# Designing a minibinder against a putative viral tail protein

The surface covered by the binder combines a β-strand, the loop that follows it and a neighbouring helical stretch. Nonpolar side chains lie near its middle, with polar and charged groups around them. The target is a putative tail protein from a viral metagenome, and the sequence shown may be just one domain of it.

Target: MASTLAQIRAGIATRLRTITGLRAYPYPVDNIAEVPAVVVATLSGDFLPVYSGAGWSGEARLVLLTGEATSEESWAALDVFLQAQGASSINAAFDGDTSLGLTDVSASIIRFENAGRREVGDPPTFLVGADFILRIEQGG

Starting binder: DIVEPSREDIKKYKNDFFQLAYELIKKSNYNSFEPKKISGSDIFVIVLKKKGKPPIYFYAKAVDGKLELIQ

The two are predicted to dock like this:
């Protein structure tokens, strides 16, 4: 049967947890106590039937936060997370297993957005991070 | 015309897109990228973006199974 959104979120978090030292949350959380952390934020789906068959596609926005913007360590960590390959690469975390542990899903990172300094919270704090866009195909 | 790369193109070249985009972003004041393709060709596009700024386009061509910038 078709995998649920909860199973997809759990699979994403499991892939991210293969990166040592990175806390991964399958759902948005009110308070992130430790950095670096990544949150599976929005999931969106398209009802784009493959005209010759069944299928849909969707995207997950993964929000990475590495630390305070005044810390050189936060910026250095971001560089490592942004690389295409490596033990701490967000992109590479999905290269070895695109299935998310599910029989009907294929997922891969396709891009990142807004890498660098960002305002977080109220009152705002300046943190370092990036949004990764994970393309998810479900069907079969 | 600039279009989305096919699923096959993404599978083959996504790591190259990521690496090239990472290097280009490090040399710029931009913070986002999107992979694209020139329709009907083997020419790919790395689009750098930042809110409030015009996009910058870099072109790449497949050479020996890897993407290399041509601009």
């Amino acid at each position: 049967m078709a995998s649920t959104l909860a199973q997809i979120r759990a699979g994403i978090a499991t892939r991210l947890r293969t990166i040592t030292g990175l806390r991964a949350y399958p759902y948005p959380v009110d308070n992130i106590a430790e950095v670096p952390a990544v949150v599976v934020a929005t999931l969106s789906g398209d009802f784009l039937p493959v005209y010759s068959g069944a299928g849909w596609s969707g995207e997950a926005r993964l929000v990475l936060l590495t630390g305070e913007a005044t810390s050189e360590e936060s910026w250095a960590a971001l560089d490592v997370f942004l690389q295409a390959q490596g033990a701490s690469s967000i992109n590479a975390a999905f290269d070895g297993d695109t299935s998310l542990g599910l029989t009907d899903v294929s997922a891969s990172i396709i891009r990142f957005e807004n890498a660098g300094r960002r305002e977080v919270g109220d009152p705002p704090t300046f943190l370092v991070g990036a949004d990764f866009i994970l393309r998810i195909e479900q069907g079969g | 015309d600039i279009v989305e790369p096919s699923r096959e193109d993404i599978k083959k070249y996504k790591n190259d897109f990521f690496q090239l985009a990472y290097e280009l972003i490090k040399k710029s004041n931009y913070n986002s990228f999107e992979p694209k393709k020139i329709s009907g060709s083997d020419i790919f596009v790395i689009v750098l973006k930042k809110k409030g700024k015009p996009p910058i386009y870099f072109y790449a061509k497949a050479v020996d199974g890897k993407l290399e910038l041509i601009q």

All structures and binding effects here are computed, and none is measured in an experiment.

The 71-residue binder lays its first helix across the target's L82, A84, N91, I109 and F112, while its first strand runs alongside target residues R111 to A115. Every target residue discussed is numbered 79 or higher, so lower numbers belong to the binder. Each candidate is made from the best design so far and compared with it.

## A binder loop and the centre of the interface

D42→N removes the charge from a binder loop residue that has no lasting contact with the target. Predicted affinity is about the same, and the starting design stays. The asparagine makes no steady contact either, which probably explains why the charge matters so little.

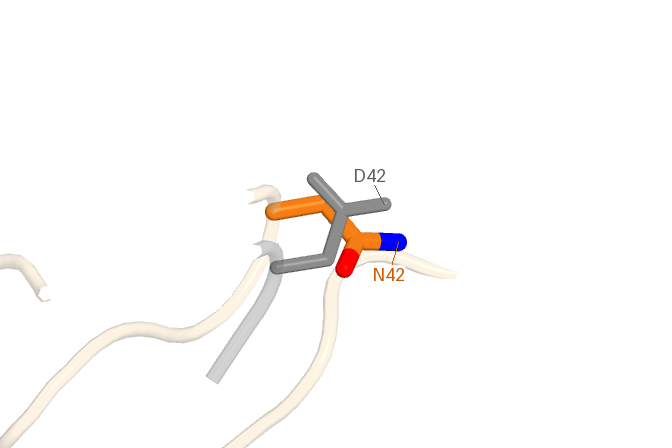
D42→N, with the old side chain in gray and the new one in orange; target residues, blue in these close-ups, are too distant to appear here. Dashes in these pictures mark polar contacts in a single prediction; only those that persist from model to model count as bonds in the text.

F18→S + E34→L alters both helix and strand. F18 nestles among the target's A84, N91, I109 to F112 and F132, while E34 sits near the like charge of target E113. The pair is predicted to weaken binding greatly and is dropped. No reliable bound arrangement emerges. Losing a large, central ring plausibly outweighs any relief of repulsion, although the two effects cannot be separated.

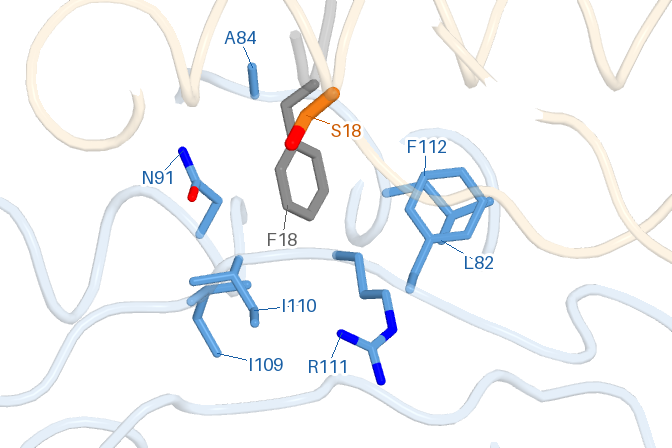
F18→S, with target residues including A84, N91, I109 and F112.

F33→D changes a strand residue that rests against target R111 and F112 and forms a backbone hydrogen bond with the latter. The modelled interaction gets much weaker, and the change is discarded. The binder's position becomes uncertain. Aspartate might look like a partner for R111, but it probably cannot replace the broad surface of a ring.

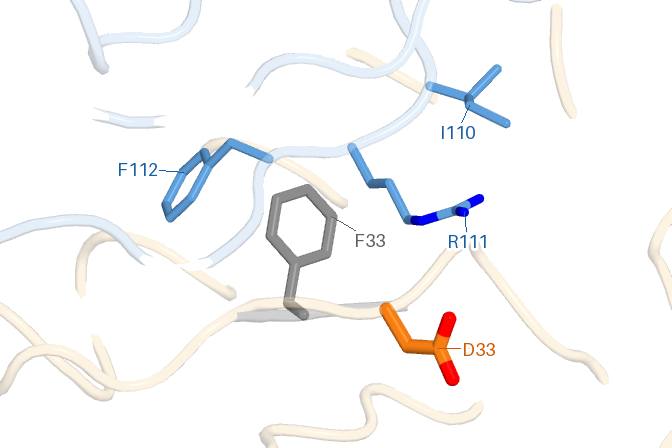
F33→D, overlaid on the earlier design's pose, with target I110, R111 and F112.

F33→Y adds a hydroxyl to that same ring beside target R111 and F112. This is predicted to strengthen binding, and the candidate becomes the best design so far. Tyrosine keeps the old contacts and adds a hydrogen bond to the backbone of target I110, while binder K14 gains contact with target I109. The likely advantage is a polar anchor that comes with no loss of aromatic surface.

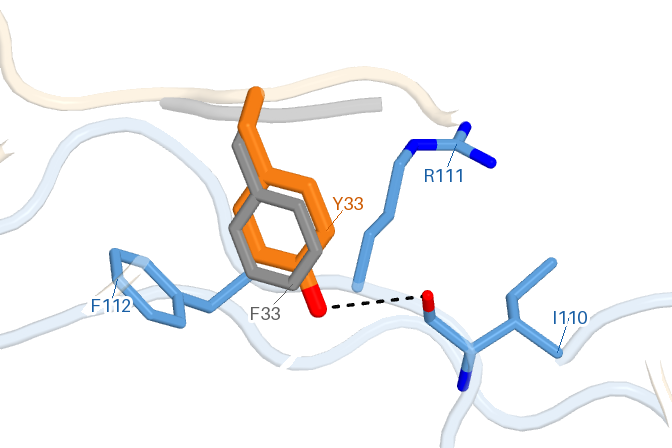
F33→Y beside target I110, R111 and F112.

## The binder helix and the start of the strand

I25→L swaps a helix residue touching target F112 for its isomer. The change is predicted to be very harmful, so isoleucine stays. Leucine still touches F112, and the contacts do not explain the result. The position of the side chain's branch may matter to the fit.

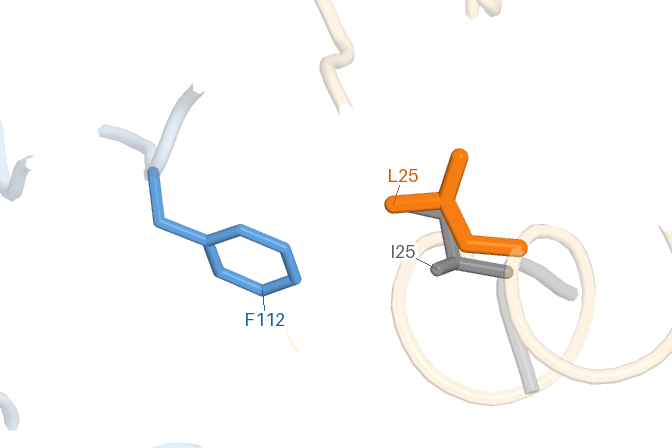
I25→L next to target F112.

K14→Y + S32→K replaces two polar residues. K14 forms a salt bridge with target D95, hydrogen-bonds to N91 and the I109 backbone, and lies against S108 and I109. S32 touches target E113 and hydrogen-bonds to the N114 backbone. Predicted affinity is far lower, and neither change is kept. The model finds no convincing placement for the binder. Tyrosine cannot supply the salt bridge, and lysine may be too long for the serine's site, so either could be responsible.

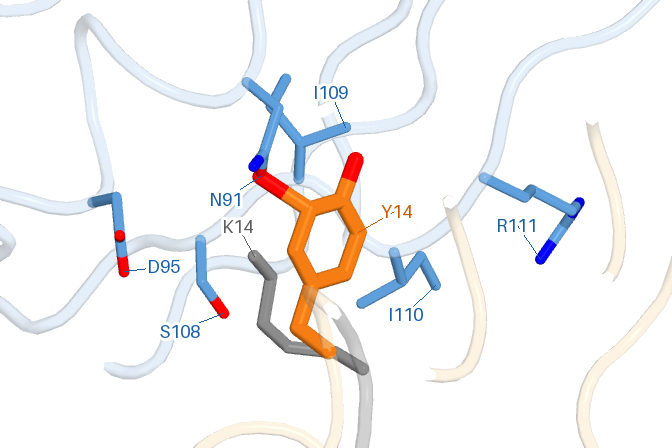
K14→Y, with target residues including N91, D95, S108 and I109.

In N15→P + K49→E, the binder's N15 starts out hydrogen-bonded to target N91 and D95, whereas K49, on the second strand, has no persistent target contact. Together the changes are predicted to destabilize the complex severely, and they are set aside. No dependable binding geometry is found. Proline is the likelier cause, since it removes the side-chain amide and tends to disrupt helices, but it is not tested alone.

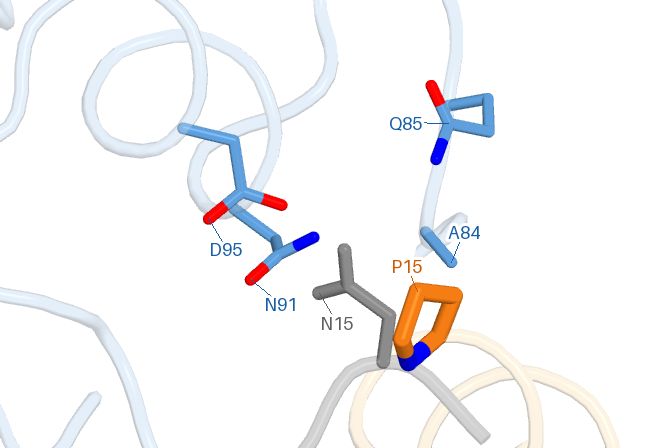
N15→P near target A84, Q85, N91 and D95.

N31→Q lengthens a strand residue that lies against target N114 and A115 and pairs with their backbone. The change is predicted to be harmless but brings no clear gain, so N31 remains. Glutamine preserves these contacts and adds a hydrogen bond to the A115 backbone. Main-chain pairing, which both residues provide, probably matters more than the extra bond.

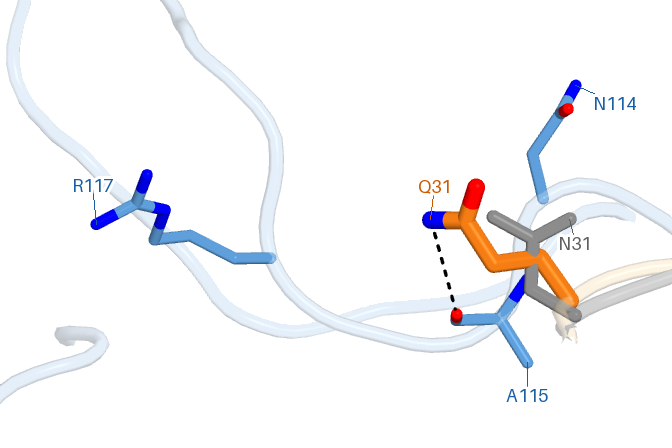
N31→Q with target N114, A115 and R117.

## The helical patch and its surroundings

Y22→R changes a binder helix residue that leans on target L82 and Q83 and hydrogen-bonds to the D79 backbone. The modelled interaction gets stronger, making this the best design so far. Arginine forms a salt bridge with D79, hydrogen-bonds to the backbone of D79 and L82, and still touches L82. Its long stem and charged tip seem to suit a spot where nonpolar surface adjoins an acid.

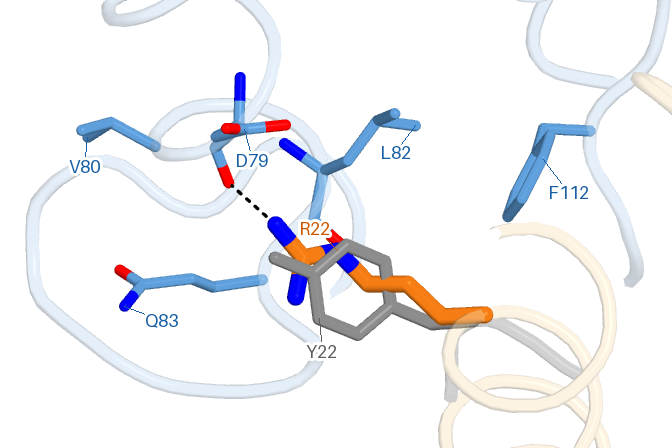
Y22→R, with target residues including D79, L82 and Q83.

R7→I + R22→Y replaces the binder arginines that form salt bridges with target E137 and D79, respectively. Predicted affinity is lower, and both arginines stay. I7 only grazes target R135 and E137, while Y22 resumes its earlier contacts. Arginine has already outperformed tyrosine at 22, so the reversal may account for the loss, leaving the contribution of R7 uncertain.

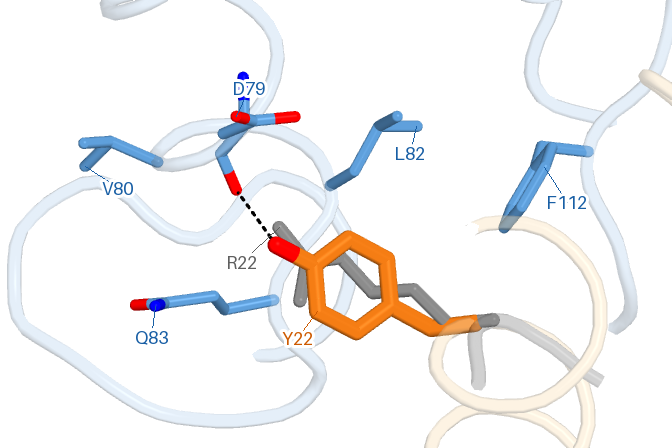
R22→Y, with target residues including D79, L82 and Q83.

F18→N + Y33→R removes two binder rings. F18 now contacts target L82, A84, N91, I109, F112 and F132, and Y33 lies against R111 and F112 while hydrogen-bonding to the I110 backbone. The pair is predicted to weaken binding sharply and is not carried forward. The complex has no well-defined arrangement. Asparagine probably covers the nonpolar centre poorly, and arginine may be repelled by target R111.

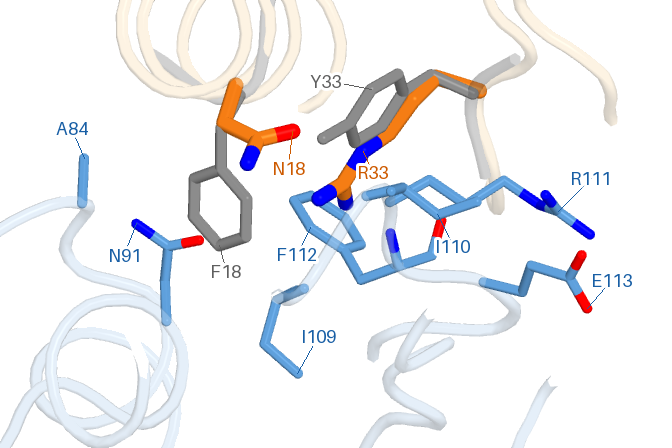
F18→N + Y33→R, overlaid on the earlier design's pose, with target residues including A84, N91, I109, R111 and F112.

F18→M + R22→L replaces that same central phenylalanine, along with the arginine that bonds to target D79 and L82. The combination is predicted to stabilize the complex and becomes the best design so far. M18 fits against target A84, N91, I109 and F112, and L22 against L82, Q83 and F112. Binder Q19 gains hydrogen bonds to target Q83 and the A84 backbone. Binder E34 no longer sits close to target E113, though Y33 loses its backbone bond to F112.

A better nonpolar fit around F112 may more than repay the lost salt bridge, but neither change can be credited alone. Evidently position 18 does not have to be aromatic.

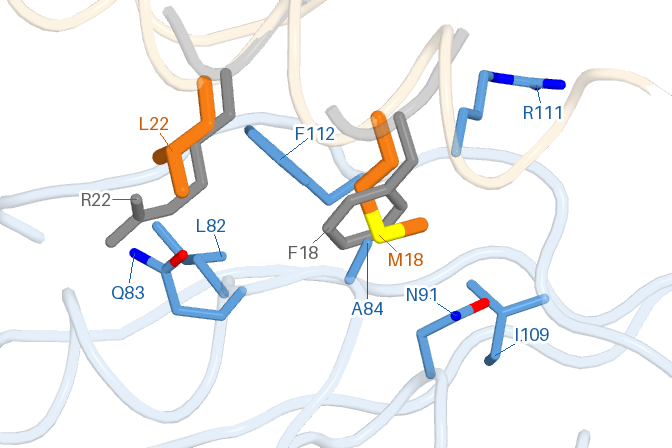
F18→M + R22→L, with target residues including L82, Q83, A84, I109 and F112.

## The polar rim and the paired strands

K14→E + S32→E puts acids in place of the binder lysine paired with target D95 and the serine beside target E113. This is predicted to be highly harmful, and the best design so far stands. The binder cannot be placed with confidence. Each glutamate would face a negative charge, so repulsion is a reasonable explanation, on top of the lost salt bridge.

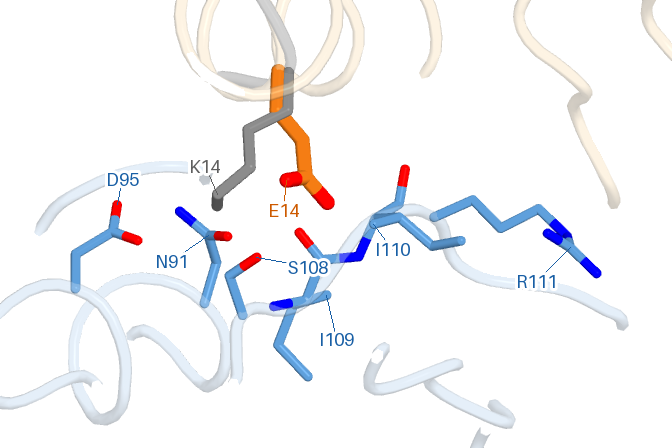
K14→E, overlaid on the earlier design's pose, with target residues including N91, D95 and S108.

N15→Y exchanges the binder amide that hydrogen-bonds to target N91 and D95 for a large ring. Predicted affinity falls steeply, so N15 stays. Tyrosine instead lies against target A84 and Q85, and binder M18 loses touch with I109 and F112. The ring seems both to forfeit the polar bonds and to disturb the seating of the helix.

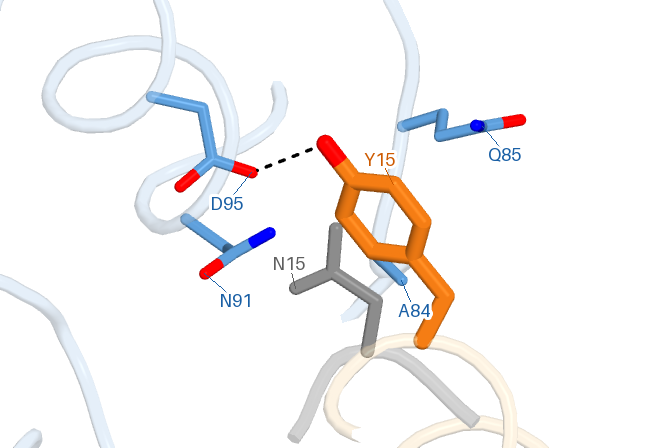
N15→Y among target A84, Q85, N91 and D95.

S32→G strips the side chain from the binder residue that touches target E113 and bonds to the N114 backbone. The modelled interaction becomes far weaker, and serine is retained. Glycine only brushes target F112 to N114. Although Y33 regains its backbone bond, binder M18 loses contact with I109 and F112, and Q19 loses its bond to Q83. Serine may help hold the strand, and with it the helix, in position.

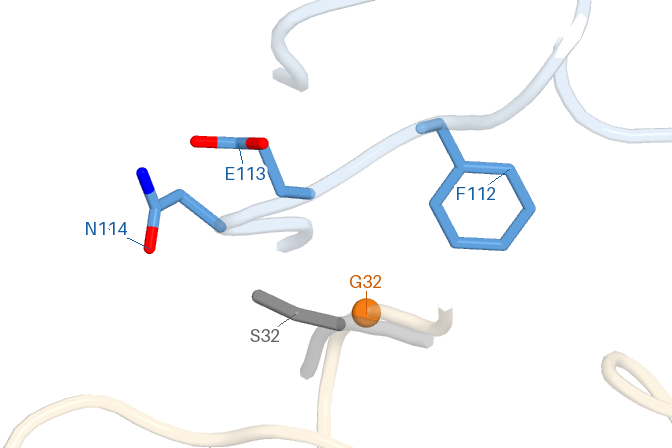
S32→G beside target F112, E113 and N114.

N31→S + Y33→K changes the binder residue paired with target N114 and A115, and the ring resting on R111 and F112. The pair is predicted to destabilize the complex greatly and is dropped. No trustworthy bound structure results. Serine could in principle keep the backbone pairing, so suspicion falls mainly on lysine, which trades the ring for a positive charge near R111.

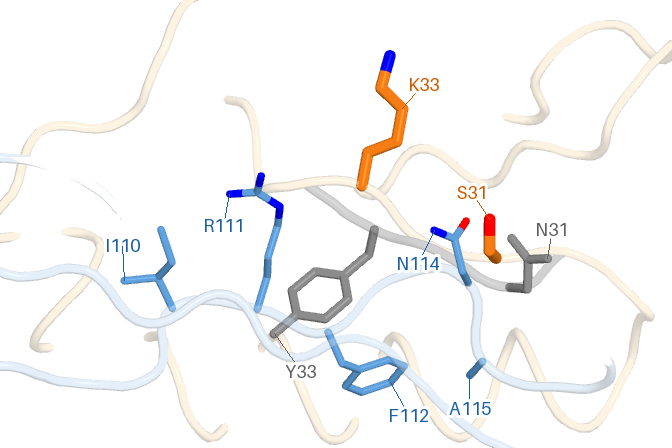
N31→S + Y33→K, with target I110, R111, F112, N114 and A115.

Y33→F removes the hydroxyl from the binder ring lying against target R111 and F112. Predicted affinity is much lower, so tyrosine stays. Phenylalanine keeps those contacts and recovers the backbone bond to F112, but binder K14 and M18 lose their contacts with target I109, and Q19 its bond to Q83. Tyrosine's earlier bond to I110 is not seen in the best design so far, so its loss cannot explain the result. The hydroxyl may instead influence how the whole binder sits.

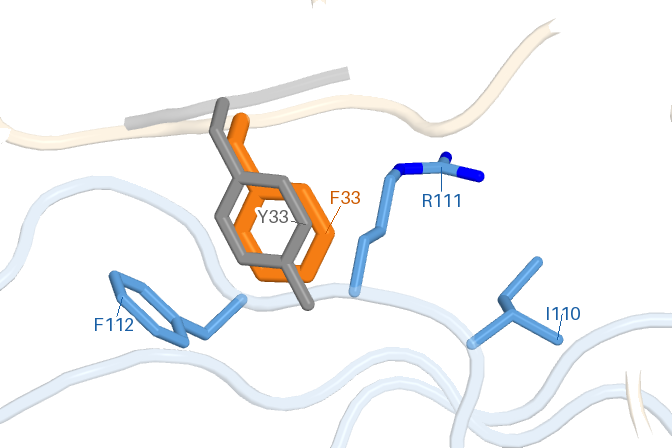
Y33→F beside target I110, R111 and F112.

## The overall best design

The best design carries F18→M + Y22→L + F33→Y relative to the start. Its predicted affinity is far higher, and its interface is modelled with confidence.

Final binder: DIVEPSREDIKKYKNDFMQLALELIKKSNYNSYEPKKISGSDIFVIVLKKKGKPPIYFYAKAVDGKLELIQ

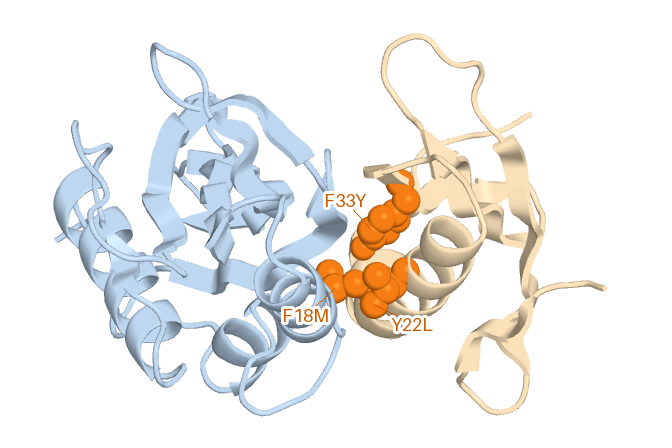
The final complex, with the target in pale blue, the binder in pale orange and the side chains that differ from the start as orange spheres.

## What this target wants from a binder

The predictions favor a closely fitted nonpolar group around the target's F112, supplied by binder M18, L22 and I25. Methionine and leucine do well together at 18 and 22, and arginine beats tyrosine at 22 when 18 is phenylalanine. At 25, isoleucine is strongly preferred to leucine.

On the binder strand, they favor tyrosine at 33, serine at 32 and backbone pairing at 31, where asparagine and glutamine both serve. Around the rim, they favor keeping K14 and N15 against target N91 and D95. Binder Q19 bonds to target Q83 and R7 pairs with E137, though neither is tested alone.

The changes to avoid, on these predictions, are a charged residue or phenylalanine at 33, tyrosine at 15 and glycine at 32. Small polar residues at 18, proline at 15, the loss of lysine at 14 and charged residues at 32 also look unfavorable, though that evidence comes only from paired changes.